# Fitting a nanobody to a putative quinol monooxygenase

A leucine on one helix of the target meets side chains from two different binder loops, at a site that stretches across to a neighbouring strand. The target is a putative quinol monooxygenase from Mucilaginibacter, and the binder is a 119-residue nanobody.

Target sequence: MKKTNKVTVLAEYTILPGFEKEVMEAAEIVWLETLKEPGCESYFFTTRKESPNAVFCYEVFRSQAEFDQHLSADYTQDFLEKLKGKVEGGVRKTTFVEDFEHTIN

Starting nanobody: QVQLQESGGGLVQAGGSLRLSCAASGIISEVLLVAWYRQTPGKQRERIAIIFSDGSTQYVDSVKGRFTISRDDAKNTMYLQMNSLIPEDTAVYYCNLLALENGVFDIFWGRGTQVTVSS

Computed backbone of the complex, before any changes:
């Protein structure tokens, strides 16, 4: 089992009623821009079937430095600003600070 | 609730120096990054300097080598040392903070401080 420098982040938020279109449009922008980052290995978001306003965003970056670059990006900053007051309790981060590399075939 | 207050602005002659401070009040669980922006009338804010949690920094070309961003975690204060000032540096300067507060992302802005560089 090898240690990796990858940073895995789960970000989650629940969209307040009436803000669904606005928040999902903002989320799409940050998603598409993040996929262009050389340091982004995975970035997808999904919602719960039973609770479609509950959003989960799974993100994998090659390193802490690449994740920091992502946080500093204008589109990331704009996204976080736009979500103020439109999601319940804000955008919550869970960070897995150390991952082990696995090969699954 | 975190509040940011800039200080240290003012009038200075070209070639001079200023040190801007940004004091954070309240409890900050985890600071992810700190940035300084500046804005001239009629233009969008421009980010000119950023310091990441690991201490690494980035600058726009127009200030590189002249400005230094730093932070003092013990004083809960962020700084911008501005040397070799030129009239084009005249602007309102804002500090900006991205943090986690109890596991939740939050962004804070200061009110700004005016810097005026006379020729």
């Amino acid at each position: 089992m090898k240690k990796t420098n990858k940073v895995t982040v789960l970000a989650e938020y629940t969209i307040l009623p009436g803000f669904e279109k606005e928040v999902m449009e903002a989320a799409e922008i940050v998603w598409l821009e993040t996929l262009k980052e050389p340091g982004c290995e995975s970035y997808f978001f999904t919602t719960r079937k039973e609770s479609p306003n509950a959003v989960f965003c799974y993100e994998v970056f090659r390193s802490q430095a690449e994740f920091d670059q992502h946080l500093s990006a204008d589109y990331t900053q704009d996204f976080l600003e736009k979500l103020k007051g439109k999601v319940e309790g804000g955008v919550r981060k869970t960070t897995f600070v150390e991952d082990f590399e696995h090969t699954i075939n | 609730q975190v509040q940011l207050q800039e200080s240290g602005g003012g009038l200075v002659q070209a070639g001079g120096s200023l040190r801007l401070s940004c004091a954070a009040s309240g409890i900050i669980s985890e600071v992810l990054l700190v940035a300084w922006y500046r804005q001239t009338p009629g233009k969008q804010r421009e980010r000119i300097a950023i310091i990441f949690s690991d201490g690494s920094t980035q600058y726009v070309d127009s200030v590189k080598g002249r400005f230094t961003i730093s932070r003092d975690d013990a004083k809960n204060t962020m700084y911008l040392q501005m040397n070799s000032l030129i009239p084009e540096d005249t602007a309102v300067y804002y500090c900006n903070l991205l943090a986690l507060e109890n596991g939740v992302f939050d962004i804070f802005w200061g009110r700004g401080t005016q810097v005026t560089v006379s020729s």

All structures and outcomes here are computational predictions, with no assay behind them. Numbering is sequential along each chain, without an antibody scheme. Residues belong to the binder unless marked as the target's. Each design is built from and compared with the baseline, the best design so far.

## Design 1

Problem: If L32->M + G103->L + V104->L were made, would binding suffer?

Solution: Yes, predicted binding suffers greatly. In CDR1, M32 keeps the contact with target L71. In CDR3, L103 loses glycine's backbone hydrogen bond to target K93, and L104 shifts from target G90 to V91 and K93. Backbone bonds from N102 and F105 also vanish, suggesting that the added bulk disturbs the loop's pairing with the target strand.

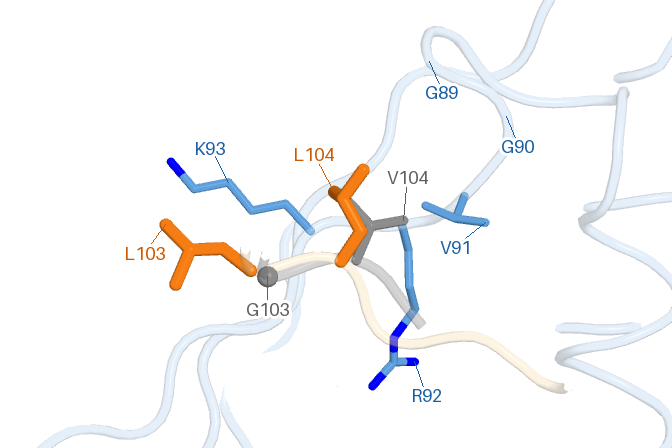
V104->L and G103->L beside target G90, V91 and K93, with old side chains gray, new ones orange and target residues blue. Throughout, dashed lines are the polar contacts of just the one model drawn; the description keeps to bonds found in a majority of the models.

## Design 2

Problem: Characterise the effect of L100->W + G103->E on binding.

Solution: Strongly unfavourable in the prediction. W100 leaves target K93 for T94 and F96. E103 forms a salt bridge with target K93, but its backbone bond moves to T94, and N102 and F105 lose theirs. The new contacts apparently cannot pay for a shifted strand pairing.

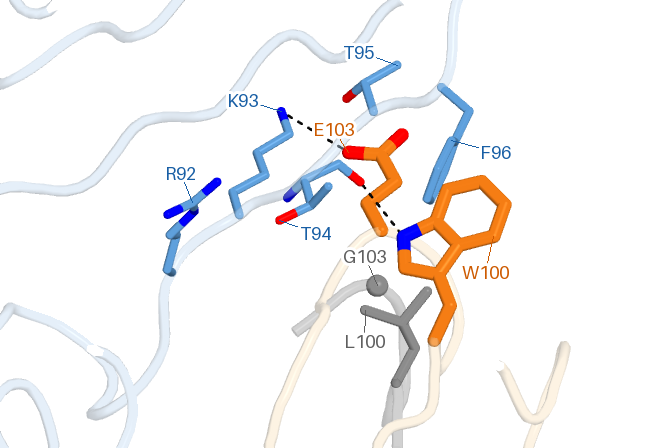
G103->E and L100->W with target K93, T94 and F96.

## Design 3

Problem: Up, down, or flat: binding after I50->L + S53->D + F105->S?

Solution: Far down, by prediction, with no reliable placement on the target. In CDR2, I50 originally rests against target S72, and S53 grazes target D68, which could repel an aspartate. Serine also removes the ring that spans target L71, L80, V91 and K93, a plausible major cost.

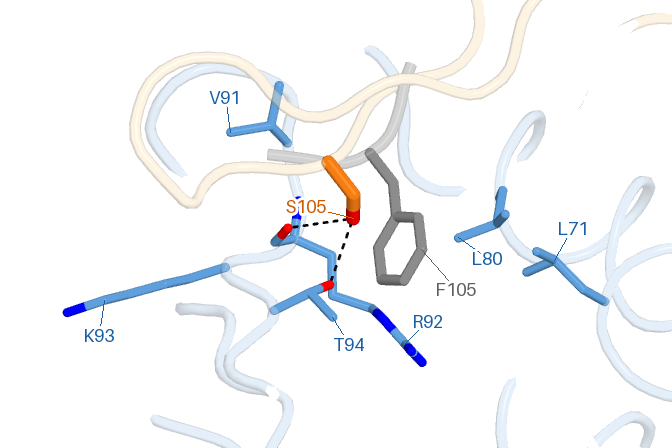
F105->S with target L71, L80, V91 and K93.

## Design 4

Problem: Would L33->I + F52->L + F105->W be a step backward?

Solution: Yes, a large one, and the modelled complex is too uncertain to read. In the baseline, L33 touches target L71 and S72, while F52 covers target D68 and S72. Tryptophan may be too large for the hollow F105 fills, though either other substitution could be responsible.

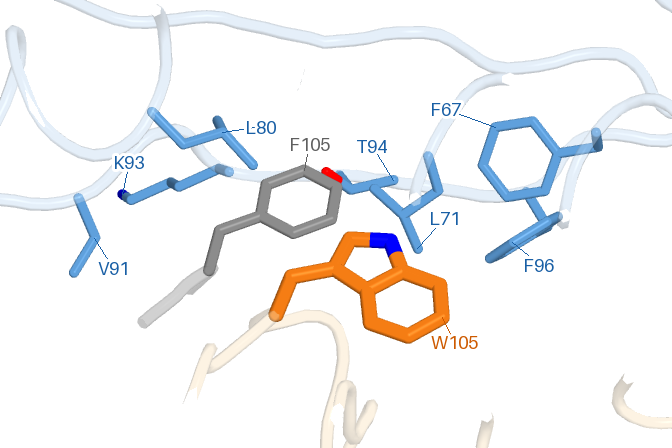
F105->W with target F67, L71, L80 and V91.

## Design 5

Problem: Say what F52->N + D106->Y does to the interaction.

Solution: It greatly loosens the predicted interaction, leaving no dependable binding geometry. Asparagine removes the ring lying over target D68 and S72, and tyrosine removes the charge that pairs with target K84. Either loss could matter.

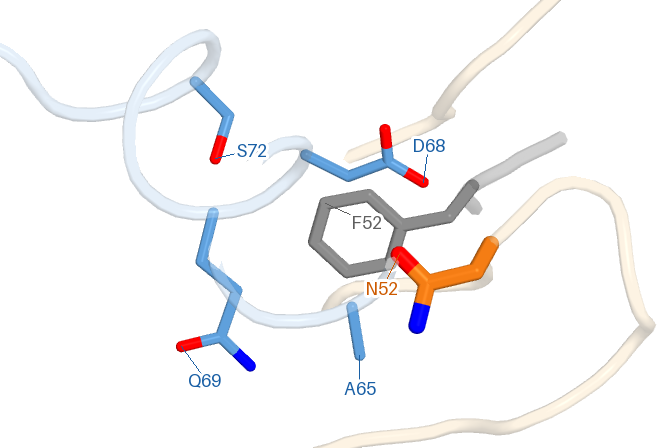
F52->N with target D68, Q69 and S72.

## Design 6

Problem: If I50->T + I107->D were made, would binding suffer?

Solution: Yes, predicted binding falls sharply, and the binder's position is unresolved. Threonine offers target S72 less nonpolar surface. I107 normally nestles among target Q77, L80 and E81, where aspartate would probably be unwelcome beside both a leucine and another acid.

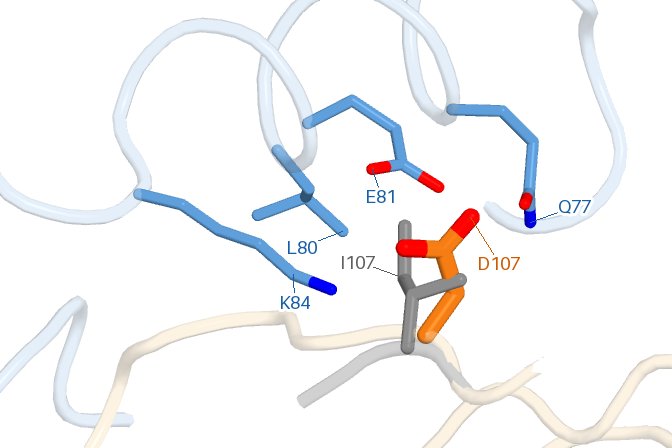
I107->D, laid onto the earlier design's pose, with target Q77, L80, E81 and K84.

## Design 7

Problem: Characterise the effect of I50->K + S53->D + V104->L.

Solution: Strongly unfavourable for predicted binding. K50 adds a hydrogen bond to target S72, and L104 reaches target R92 as well as G90. D53 finds no lasting partner, and L33 loses target L71. These modest changes do not readily explain so large a drop.

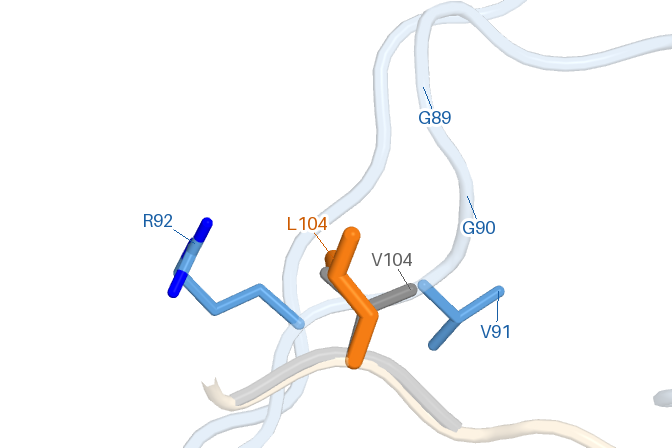
V104->L with target G90, V91 and R92.

## Design 8

Problem: Up, down, or flat: binding after Q58->E + G103->D + F105->Y?

Solution: Up, in the prediction. In CDR2, E58 turns a glancing contact with target Q69 into a hydrogen bond. D103 keeps the backbone bond to target K93, so glycine is not essential there. Y105 retains phenylalanine's contacts. The new hydrogen bond may help, but no substitution is isolated. All three enter the baseline.

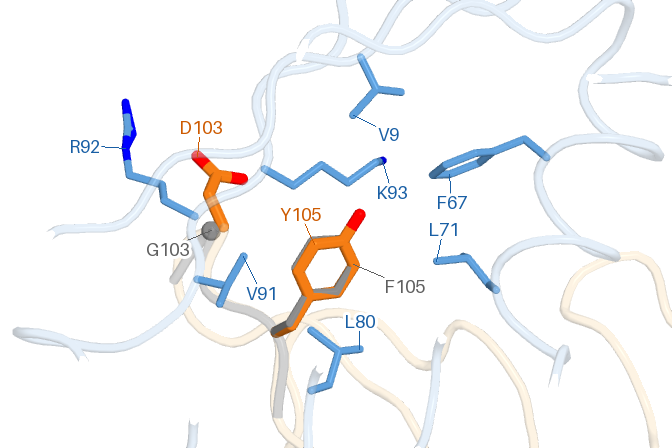
F105->Y and G103->D with target L71, L80, V91 and K93.

## Design 9

Problem: Would E58->D + Y105->F be a step backward?

Solution: Yes, predicted binding worsens. D58 loses the hydrogen bond to target Q69, presumably because it is one carbon too short. F105 touches the same residues as tyrosine, so reach at position 58 is the visible explanation, although the missing hydroxyl could contribute.

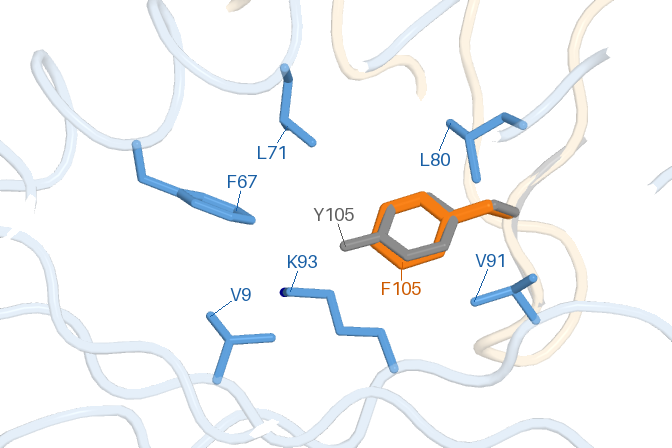
Y105->F with target L71, L80, V91 and K93.

## Design 10

Problem: Say what F52->Y + L100->I + V104->L does to the interaction.

Solution: It loosens the modelled interaction considerably. Y52 trades target S72 for a hydrogen bond to Q69, I100 loses target K93, and L104 keeps valine's partners. D103 loses its backbone bond, while Y105 parts from target L80 and V91. CDR3 seems less well seated.

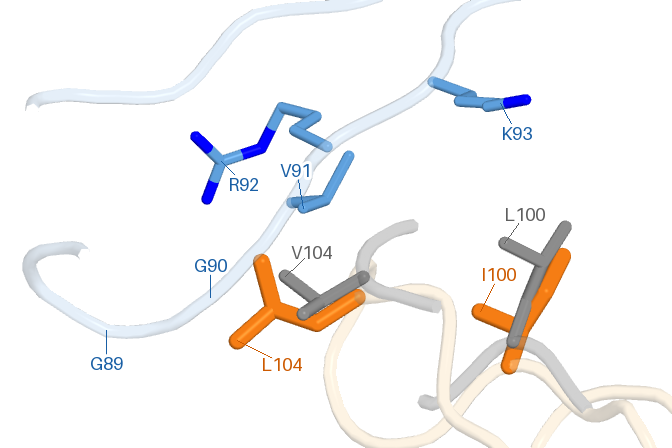
V104->L and L100->I with target G90, R92 and K93.

## Design 11

Problem: If L33->F + V104->I were made, would binding suffer?

Solution: No, predicted binding improves. F33 keeps target L71 and S72 and extends to Q77. I104 adds target V91 to G90 and R92; like valine, it branches near the backbone, which suits a strand. Framework Y37 gains hydrogen bonds to target D74 and Q77, and N96 in CDR3 also bonds to target Q77, suggesting a closer fit. Both substitutions join the baseline.

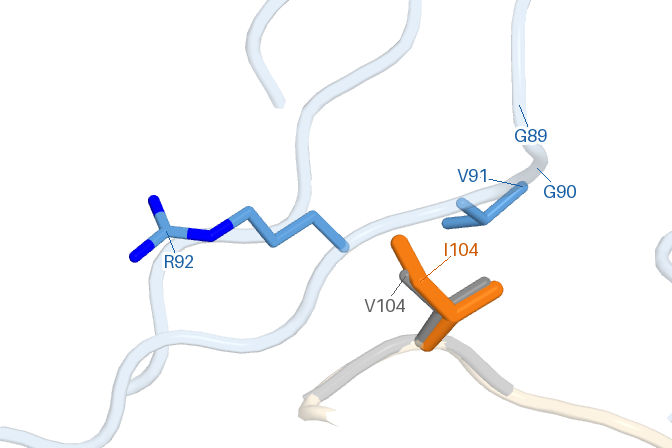
V104->I with target G90, V91 and R92.

## Design 12

Problem: Characterise the effect of I50->H + F52->R + L98->I.

Solution: Very unfavourable, as computed. H50, like isoleucine, only brushes target S72. R52 keeps target D68 without forming a salt bridge, and loses S72. In CDR3, I98 moves from target L71 to L80. Although S53 gains a bond to target D68, F33 loses target L71, and Y37 and E58 lose bonds to target D74 and Q69 respectively. The helical face appears to fit less well.

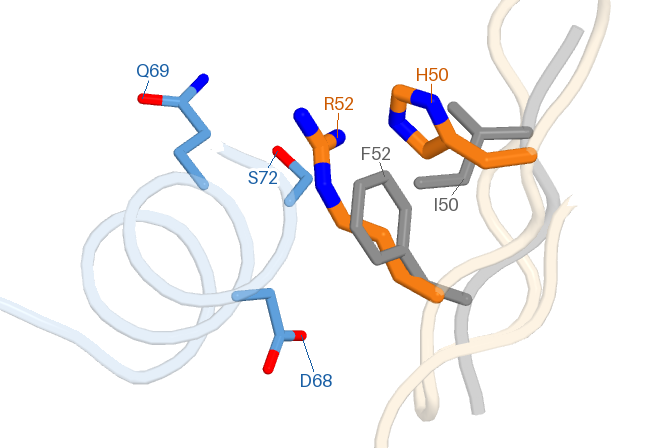
F52->R and I50->H with target D68, Q69 and S72.

## Design 13

Problem: Up, down, or flat: binding after I50->T + L100->D + Y105->M?

Solution: Predicted to be far down. T50 has no stable contact, and D100 replaces packing against target K93 with a salt bridge. M105 keeps its backbone bond but loses side-chain contact with target L71, L80 and V91. Y37 also releases target Q77. The charge pair probably cannot offset the lost nonpolar contact.

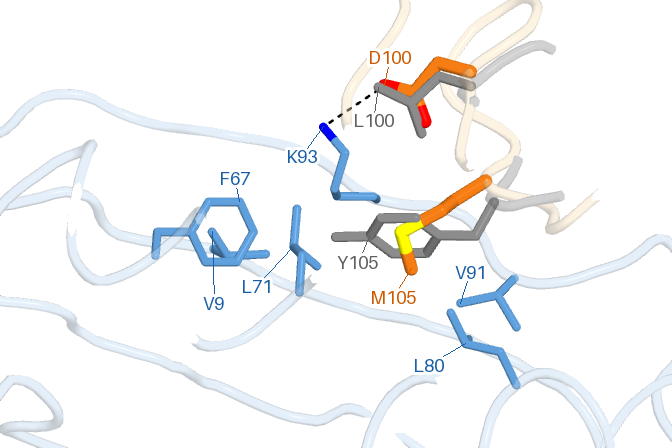
Y105->M and L100->D with target L71, L80, V91 and K93.

## Design 14

Problem: Would V34->Q + D54->S + L98->M be a step backward?

Solution: No, it is a predicted step forward. The longer, flexible M98 reaches both target L71 and L80, where leucine meets only L71. Positions 34 and 54 make no lasting contact before or after, although S54 removes a charge that lies near target D68 in the starting design. Better packing and less repulsion are both plausible. All three substitutions are carried forward.

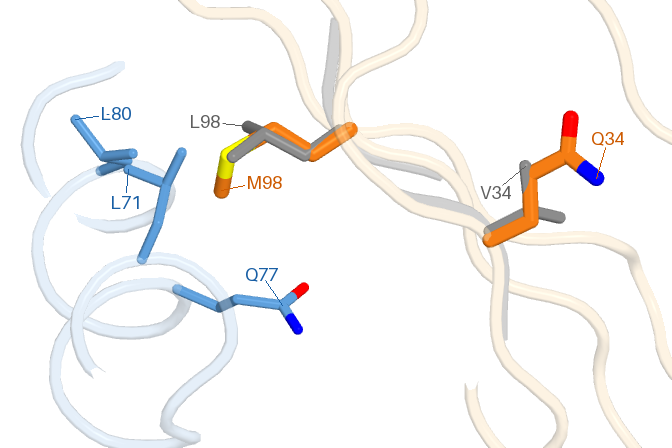
L98->M and V34->Q with target L71, Q77 and L80.

## Design 15

Problem: Say what F52->H + N96->D + D103->S does to the interaction.

Solution: It loosens the predicted interaction. H52 still touches target D68, D96 still bonds to target Q77, and S103 keeps the backbone bond to target K93. The contacts leave this decline unexplained.

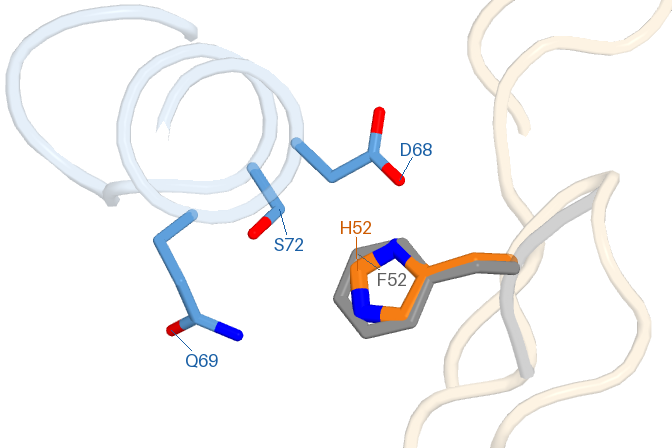
F52->H with target D68, Q69 and S72.

## Design 16

Problem: If F33->L + M98->F were made, would binding suffer?

Solution: Yes, predicted binding suffers. L33 gives up target Q77, which F98 picks up alongside L71 and L80. I50 regains target S72, but Y37 loses its hydrogen bonds and Y105 loses target L71. A ring at 98 seems a poor replacement for one at 33, perhaps because it crowds its neighbours.

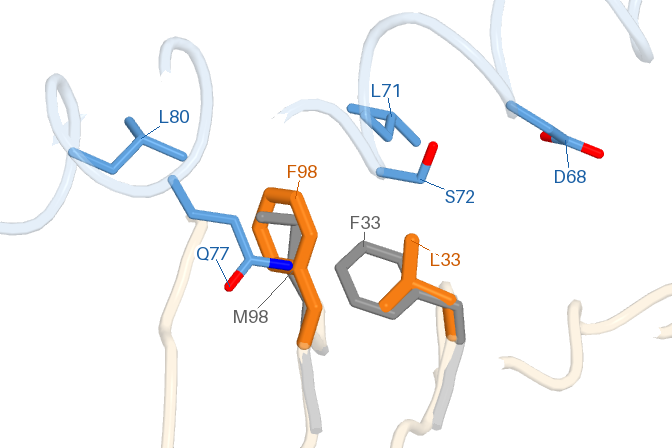
F33->L and M98->F with target L71, S72, Q77 and L80.

## Design 17

Problem: Characterise the effect of I104->L + Y105->V + I107->S.

Solution: Strongly unfavourable in the model. L104 loses target V91, and V105 no longer reaches target L71. S107 exchanges packing against target Q77, L80 and E81 for a hydrogen bond to Q77. L100 and framework W109 also lose their partners, target K93 and E81. Thinner nonpolar coverage is the likely cost.

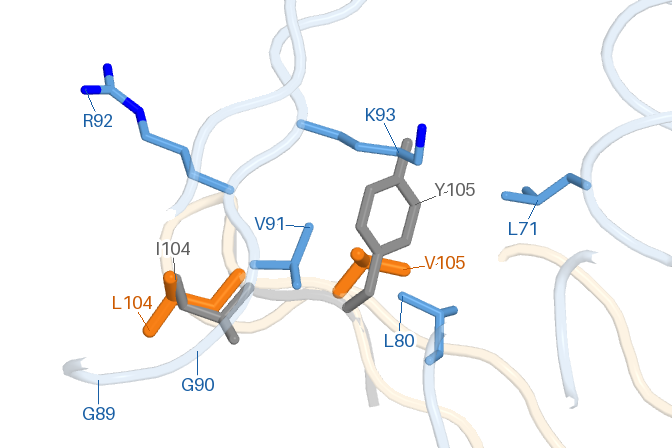
Y105->V and I104->L with target L71, L80, V91 and R92.

## What this target wants from a binder

Design 14 is the best overall, with a confidently modelled interface and far better predicted binding than the start. It carries L33->F + V34->Q + D54->S + Q58->E + L98->M + G103->D + V104->I + F105->Y.

Final nanobody: QVQLQESGGGLVQAGGSLRLSCAASGIISEVLFQAWYRQTPGKQRERIAIIFSSGSTEYVDSVKGRFTISRDDAKNTMYLQMNSLIPEDTAVYYCNLMALENDIYDIFWGRGTQVTVSS

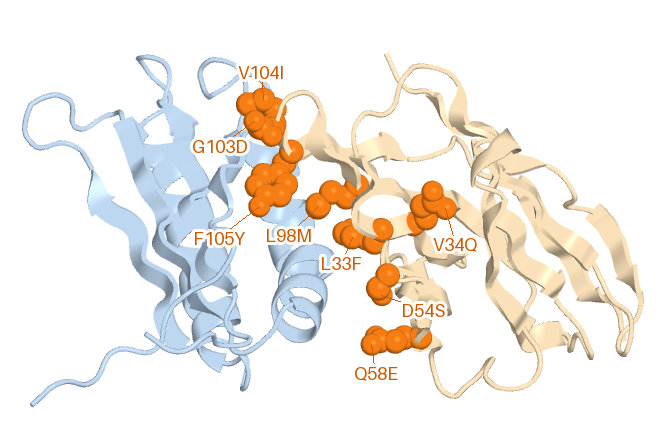
The whole final complex, with the target pale blue, the binder pale orange and side chains that differ from the start as orange spheres.

The predictions favour a CDR3 whose backbone pairs with target V91, R92 and K93 through positions 105, 102 and 103. They favour leucine at 100, aspartate at 103, isoleucine at 104, and tyrosine at 105 to bridge the strand and target L71 and L80. F33, M98 and I107 extend the nonpolar cover, and F52 rests against target D68.

Around this core, the favoured polar contacts are E58 with target Q69, Y37 with target D74 and Q77, N96 with target Q77, R47 with target S72, D106 with target K84, and W109 with target E81.

The predictions argue against leucine at 104, leucine or glutamate at 103, tryptophan or non-aromatic residues at 105, small polar residues at 107, and replacing I50, F52 or L100. Because substitutions always come in groups, these warnings remain inferences. In these models, a new salt bridge or hydrogen bond does not rescue a design that gives up strand pairing or nonpolar packing.